# Mutating a minibinder against a GAK system XXXCH domain protein

The target was the GAK system XXXCH domain-containing protein from Halodesulfovibrio, or possibly one domain of it.

Target sequence: MRTITRGELPNFLRDLADACENASVQDFPDCTNAKKIRLSVKDEYGQLTVKLKMSAHIDECELCEDCECGGIRPDGLPRYKRLKKRMATSFKVIFKALHQQTVPPEEAVLDFIADSRLMTKYPGKGDPLYAEYDKLTDILEEAWHTKDLQKFHETVDALNHMKTECHHKYK

Starting binder sequence: MSEFQRIRLEINRALANGDLDAARRLFQDLVQRYDAAKAAYSSPDGSSKEIRDNFEEAYMIYQEMKDKLENQ

A model of the two together, with the target as the first chain:
């Protein structure tokens, strides 16, 4: 991450272009074999904040995405990695709200519940845990509809614990 | 065939014909119907299987079409 003046931006972009052609550009990572390049430029009070992120790895789900399908499988399910990213976003909002002792936004809760139902439809992605996950999803849904926020919070904590164990075990 | 499945077919036909404006108008109709299904599901009487199944189908198709149109 760098902060530059607006007048420096053209030279930064030329250096980035040179780094993409040649590996030997000072202060740039080697991007000749990068599979993903993300550039963000924000104007903050007359200075440009430039974030450059490069990755030599593309997740298999992203490579398998059909441009015509928009990252969607033929059966209408999203690609697994896309579902996981979407669920992580809604879960983070829910978890943060509960730990700040506030009621989570309903939209995040409903999205997370619906995505939790989709997650158990993916064969070979953690099938032994699906029954336990479905039970927690049922409890979460009922707690939300009956406005049992204590039970809802307990169930979110249980889901967080299961997520941490799965991440550690299945990476 | 559900209303969500019908709109999905119409969006896909518009995209196949290269008519992005029609696809986006149909998507806004899908959004309105999805919002109605979500409101029914979130209501106090919304725990019935029929309302939940309808919302889950609407959610899946809404997310599918949203992703597809964002990649145009």

All structures and binding outcomes here were computed, not measured.

## 1. Q63H

The first variant mutated Q63, on the binder's third helix, which lay against the target's R86 and hydrogen-bonded to it. Once Q63H was in the sequence, affinity was predicted to be higher than in the starting design.

H63 still rested on R86, without the hydrogen bond, and the binder's Y59 gained contact with the target's L118. A flat imidazole can stack against an arginine, which may have been worth more than an exposed polar bond. This variant became the incumbent.

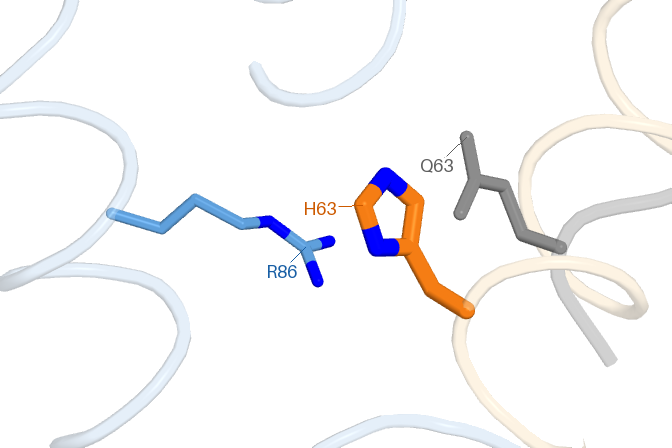
Q63H beside the target's R86, with the old side chain in gray, the new one in orange and target residues in blue. In every panel, a dashed line is a polar contact in that particular model; the text counts only contacts that most of the models share.

## 2. E56Y

E56, also on helix 3, leaned on the target's R117 and formed a salt bridge with it. The prediction for E56Y against the target was strongly favorable.

Y56 stayed against R117 and hydrogen-bonded to both it and the target's E141. The binder's R52 exchanged a salt bridge with target D138 for one with E142. Tyrosine probably suited this spot of mixed charge because its hydroxyl can both donate and accept hydrogen bonds, whereas glutamate complements only the arginine. E56Y joined Q63H in the incumbent.

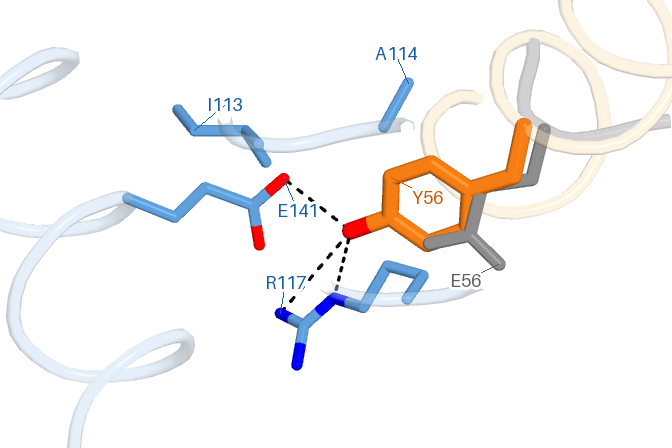
E56Y among target residues I113, A114, R117 and E141.

## 3. Y34H and Y41R

Both mutations fell on the binder's second helix. Y34 only grazed the target's D111, while Y41 lay across target L110, E141 and H145 and hydrogen-bonded to E141. The pair was scored as a probable large impairment to binding.

H34 made no lasting contact. R41 kept L110 and formed a salt bridge with E141 but no longer reached H145, and the binder's R52 lost its bridge to target E142. The new charge pair may have been a poor trade, but the two mutations could not be judged separately. Neither was kept.

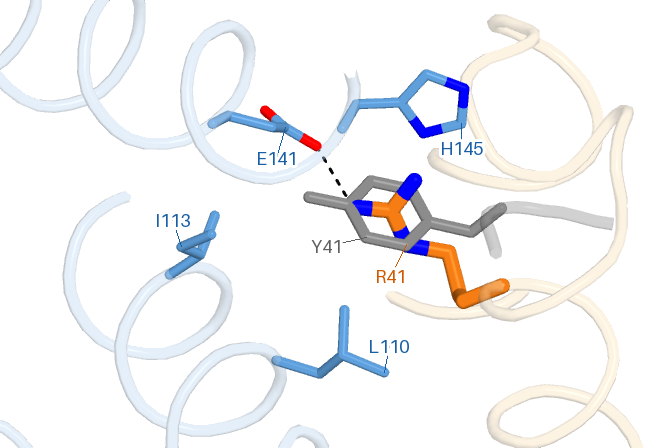
Y41R with target residues L110, I113, E141 and H145.

## 4. K38R and E64A

K38, on helix 2, formed a salt bridge with the target's E107 and touched L110. E64, on helix 3, sat against the target's loop residues I72 and G76. With both mutations in place, predicted affinity rose.

R38 bridged to both E107 and D111, hydrogen-bonded to the E107 backbone and kept L110. A64 settled against target P78, and the binder's M60 now reached target L77 and K121. Arginine's broad guanidinium can span neighboring acids, and alanine may have let the loop sit closer, though neither could be credited alone. Both were carried into the incumbent.

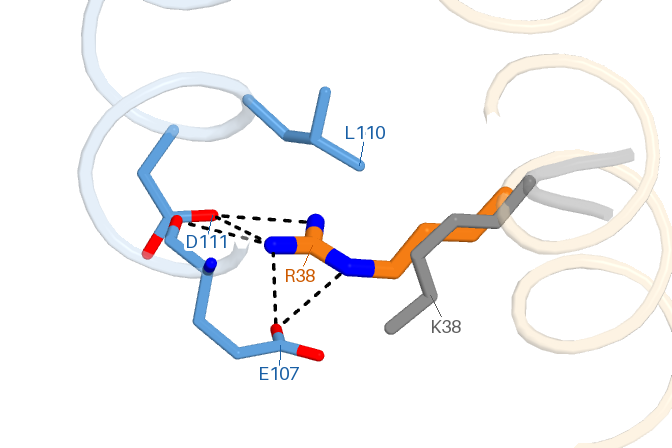
K38R next to target residues E107, L110 and D111.

## 5. Y41Q

In the incumbent, Y41 covered the target's L110, E141 and H145 and hydrogen-bonded to the latter two. Y41Q came out as strongly unfavorable for predicted binding.

Q41 touched only L110. The binder's R38 also lost its backbone bond to target E107, and Y56 its bond to target R117. A flexible, polar amide may have been a poor cover for the leucine, although the contacts did not establish which loss mattered. The incumbent stood.

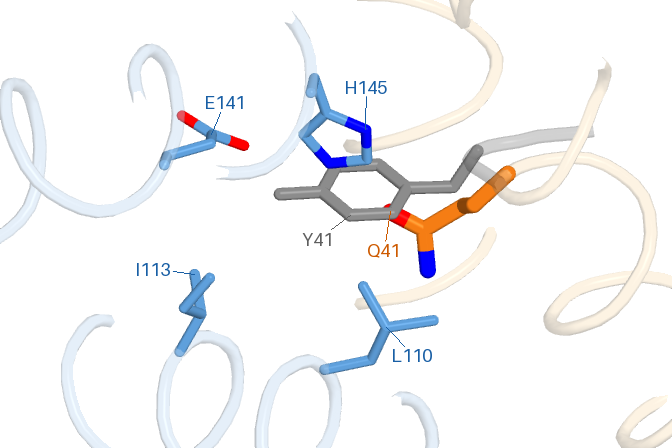
Y41Q near target residues L110, I113, E141 and H145.

## 6. H63G

The binder's H63 now rested on the target's P78 as well as R86. H63G was a probable impairment to binding.

G63 held no consistent contact, and the distant binder residue R38 lost its bridges to target E107 and D111. Glycine offers no side chain and tends to destabilize helices, so lost packing and a looser helix 3 were both plausible causes. Histidine was retained.

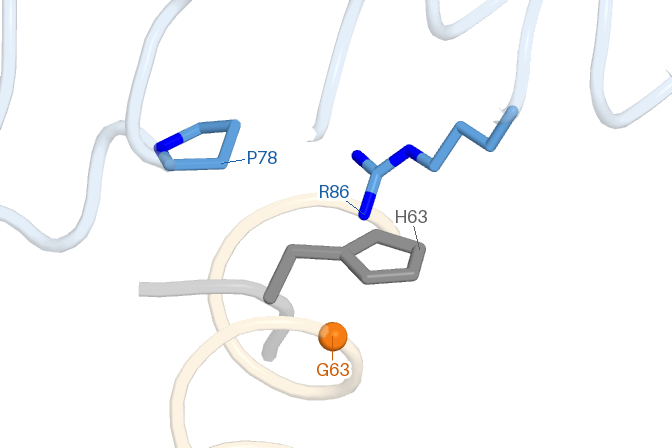
H63G opposite target residues P78 and R86.

## 7. Y41L and M60F

This variant replaced Y41, the helix 2 residue spanning target L110, E141 and H145, together with M60 on helix 3, which contacted target L77, L118 and K121. Once both mutations were in the sequence, affinity was predicted to be much lower.

L41 retained only L110. F60 kept L77 and L118 but exchanged K121 for G76, and the binder's R38 let go of target E107. A rigid ring may have fitted less well than pliable methionine, but its effect could not be separated from that of Y41L. Both were dropped.

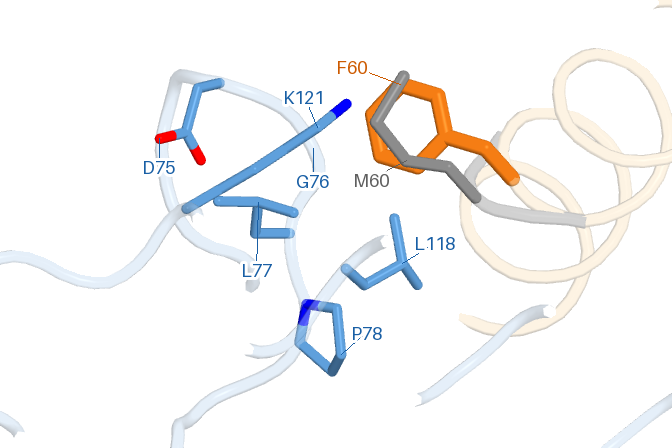
M60F among target residues G76, L77, P78, L118 and K121.

## 8. N71P

N71, at the far end of the binder's helix 3, touched the target's G70 and hydrogen-bonded to its backbone. N71P was computed to be unfavorable for binding.

P71 made no stable contact, and farther away the binder's Y41 lost its hydrogen bond to target H145. Proline lacks the backbone NH that a helix needs, so a distorted helix end may have mattered more than the G70 contact. The incumbent was unchanged.

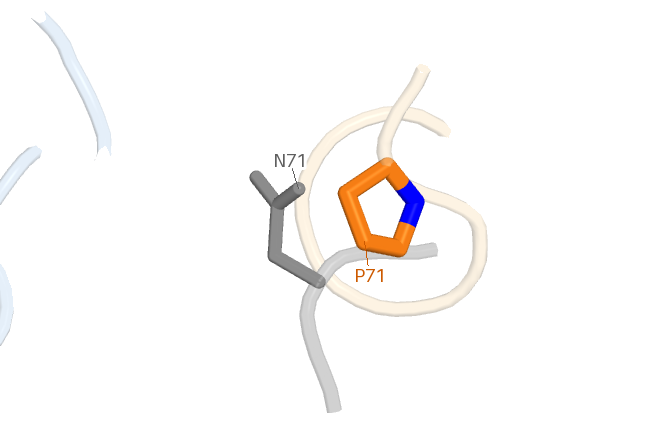
N71P, with the old binder laid onto the new pose and no target residue near enough to be drawn.

## 9. Y34M and F55M

Y34, on helix 2, made only marginal contact with the target's D111, whereas F55, on helix 3, covered target L110 and A114. The double methionine variant was a probable large impairment to binding.

The binder shifted on the target. M34 found no regular partner, M55 kept L110 but lost A114, and the binder's R38 lost its salt bridges. Phenylalanine may have filled this nonpolar patch better, or Y34 may have supported the binder's own fold. Neither idea was tested alone, and the variant was discarded.

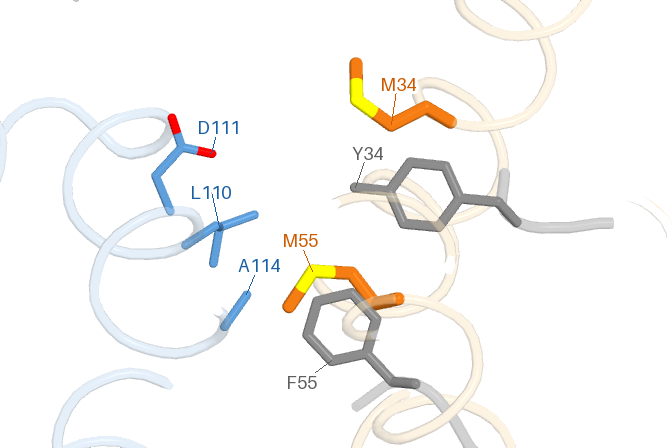
F55M and Y34M with target residues L110, D111 and A114.

## 10. Y56H and A64K

Both positions lay on helix 3, where Y56 linked the target's R117 and E141 and A64 touched target P78. With Y56H and A64K present, the binding prediction was far poorer.

No reliable pose emerged, so new contacts could not be read. Histidine might have been too short to link the charged pair, and lysine too long to sit by the loop, but this variant could not distinguish the two. The incumbent remained.

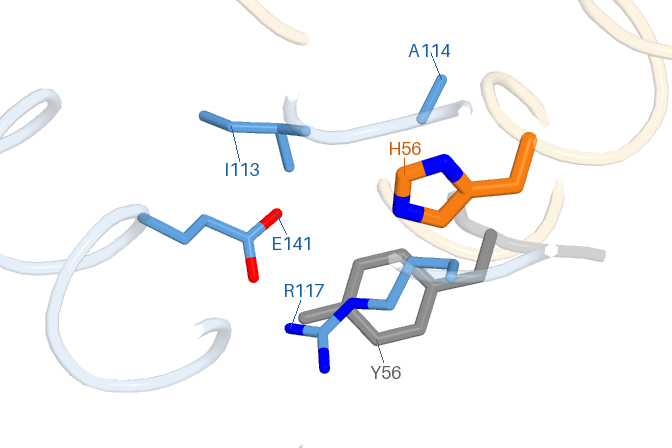
Y56H with target residues I113, A114, R117 and E141.

## 11. R38S and Y41T

R38 and Y41 sat one turn apart on helix 2. Both touched the target's L110, with R38 also engaging E107 and D111, and Y41 engaging E141 and H145. The prediction for the pair was strongly unfavorable.

The variant could not be placed on the target with confidence. The two short polar side chains probably left too little to hold this helix, though their separate shares were unknown. Neither was adopted.

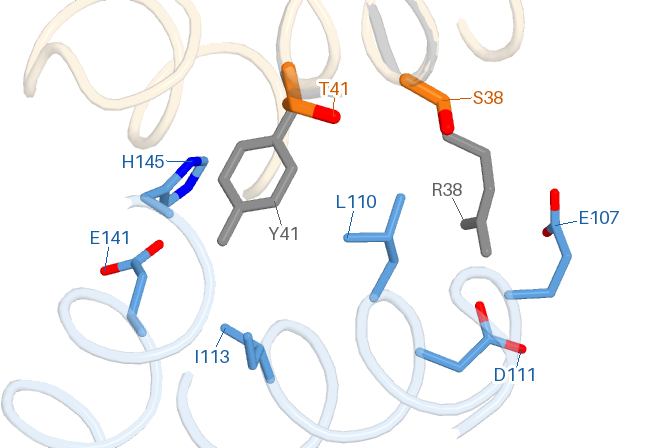
Y41T and R38S, laid onto the earlier design's pose, with target residues E107, L110, D111, E141 and H145.

## 12. R38M

Here R38, the binder's partner for target E107, D111 and L110, was mutated alone. R38M on the target was a probable large impairment.

Again there was no trustworthy pose. Methionine is long enough to lie against a leucine but has no charge to offer the acids. Since lysine and arginine had both supported a pose, positive charge was probably what this position needed. R38 stayed.

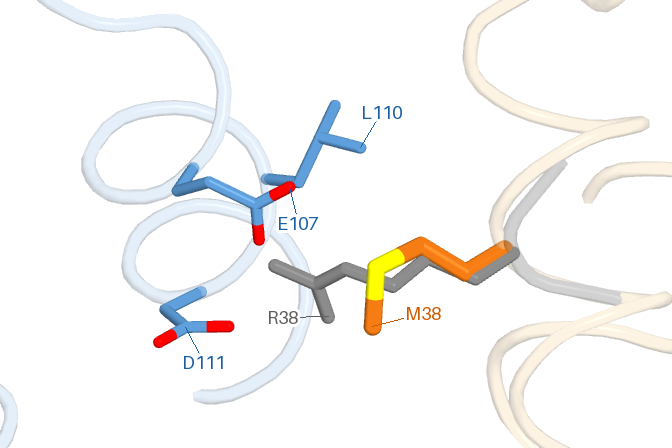
R38M, laid onto the earlier design's pose, beside target residues E107, L110 and D111.

## 13. N71S

This variant returned to N71, the helix 3 residue bonded to the backbone of the target's G70. Once N71S was in the sequence, predicted affinity was essentially unchanged.

S71 left G70 and touched the target's I72 instead. The G70 bond therefore seemed dispensable, which supported a backbone explanation for the proline result. Without a gain, the incumbent kept N71.

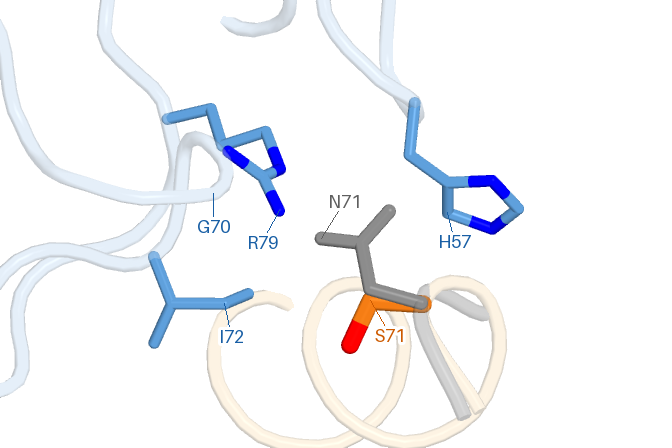
N71S near target residues H57, G70, I72 and R79.

## 14. Y41V and S47G

Y41, on helix 2, contacted target L110, E141 and H145, while S47, in the binder's following loop, just brushed H145. Together the mutations had no appreciable effect on predicted binding.

V41 touched only L110, and G47 made no persistent contact. The binder's R52 moved against target H145 and Y56 against target I113 and A114, while R38 let go of target E107. Much the same rearrangement had accompanied the large predicted loss with Y41L and M60F, so the contacts did not explain this tolerance. Glycine may have compensated by relaxing the loop, but that was untested. The incumbent was kept.

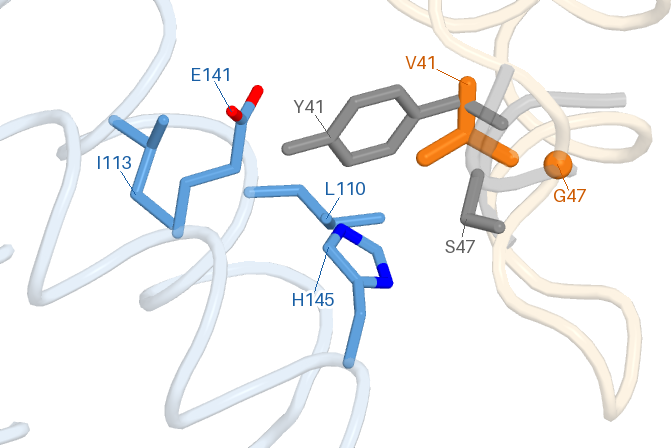
Y41V and S47G with target residues L110, I113, E141 and H145.

## 15. A64K

A64, on helix 3 against the target's P78, was now mutated alone. A64K was a probable large impairment to binding.

K64 formed a salt bridge with the target's D66, touched G76 and hydrogen-bonded to the L77 backbone. However, the pose shifted, and the binder's R38 lost its bridge to target D111 and Y41 its bond to target H145. Accommodating lysine at the loop probably pulled the rest of the interface out of register. The result also meant that Y56H could not be singled out for the loss in variant 10. A64K was not kept.

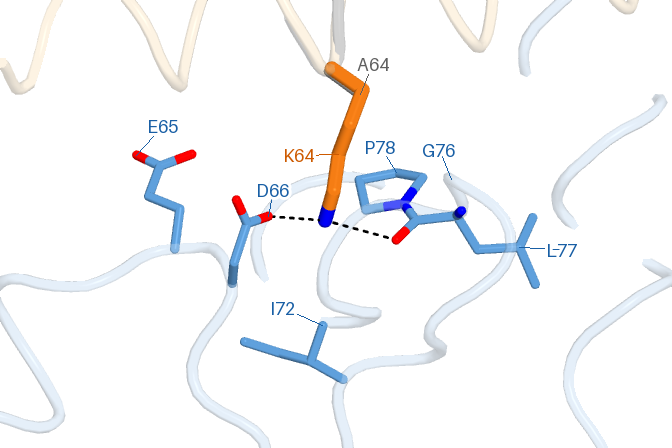
A64K, with the old binder laid onto the new pose, near target residues D66, G76, L77 and P78.

## The final design

The best design was variant 4, carrying K38R, E56Y, Q63H and E64A. It was predicted to bind far better than the starting design, with a confidently modelled interface.

Final binder sequence: MSEFQRIRLEINRALANGDLDAARRLFQDLVQRYDAARAAYSSPDGSSKEIRDNFYEAYMIYHAMKDKLENQ

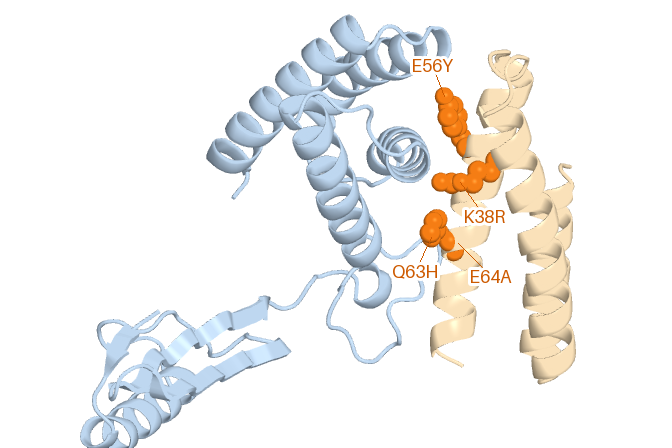
The whole final complex, with the target in pale blue, the binder in pale orange and the side chains that differ from the start as orange spheres.

## What the predictions favored against this target

On binder helix 2, the predictions favored a long, positively charged side chain at 38, facing the target's E107 and D111. Tyrosine was the safest choice at 41, over target L110, E141 and H145, although valine was tolerated alongside S47G.

On helix 3, the largest predicted gain came from tyrosine at 56, between target R117 and E141. Histidine suited 63, against target R86 and P78, and a small alanine fitted 64 beside the loop. Binder F55 and M60 covered nonpolar surface around target L110, A114, L77 and L118, and were replaced only in paired mutations that fared poorly. Binder R52, Y59, D67 and E70 supplied further polar contacts but were never varied.

The predictions argued against removing the charge at binder position 38, and against glutamine at 41, glycine at 63, lysine at 64 and proline at 71, where serine was acceptable. They favored side chains that fitted the existing pose over a new salt bridge gained by disturbing it.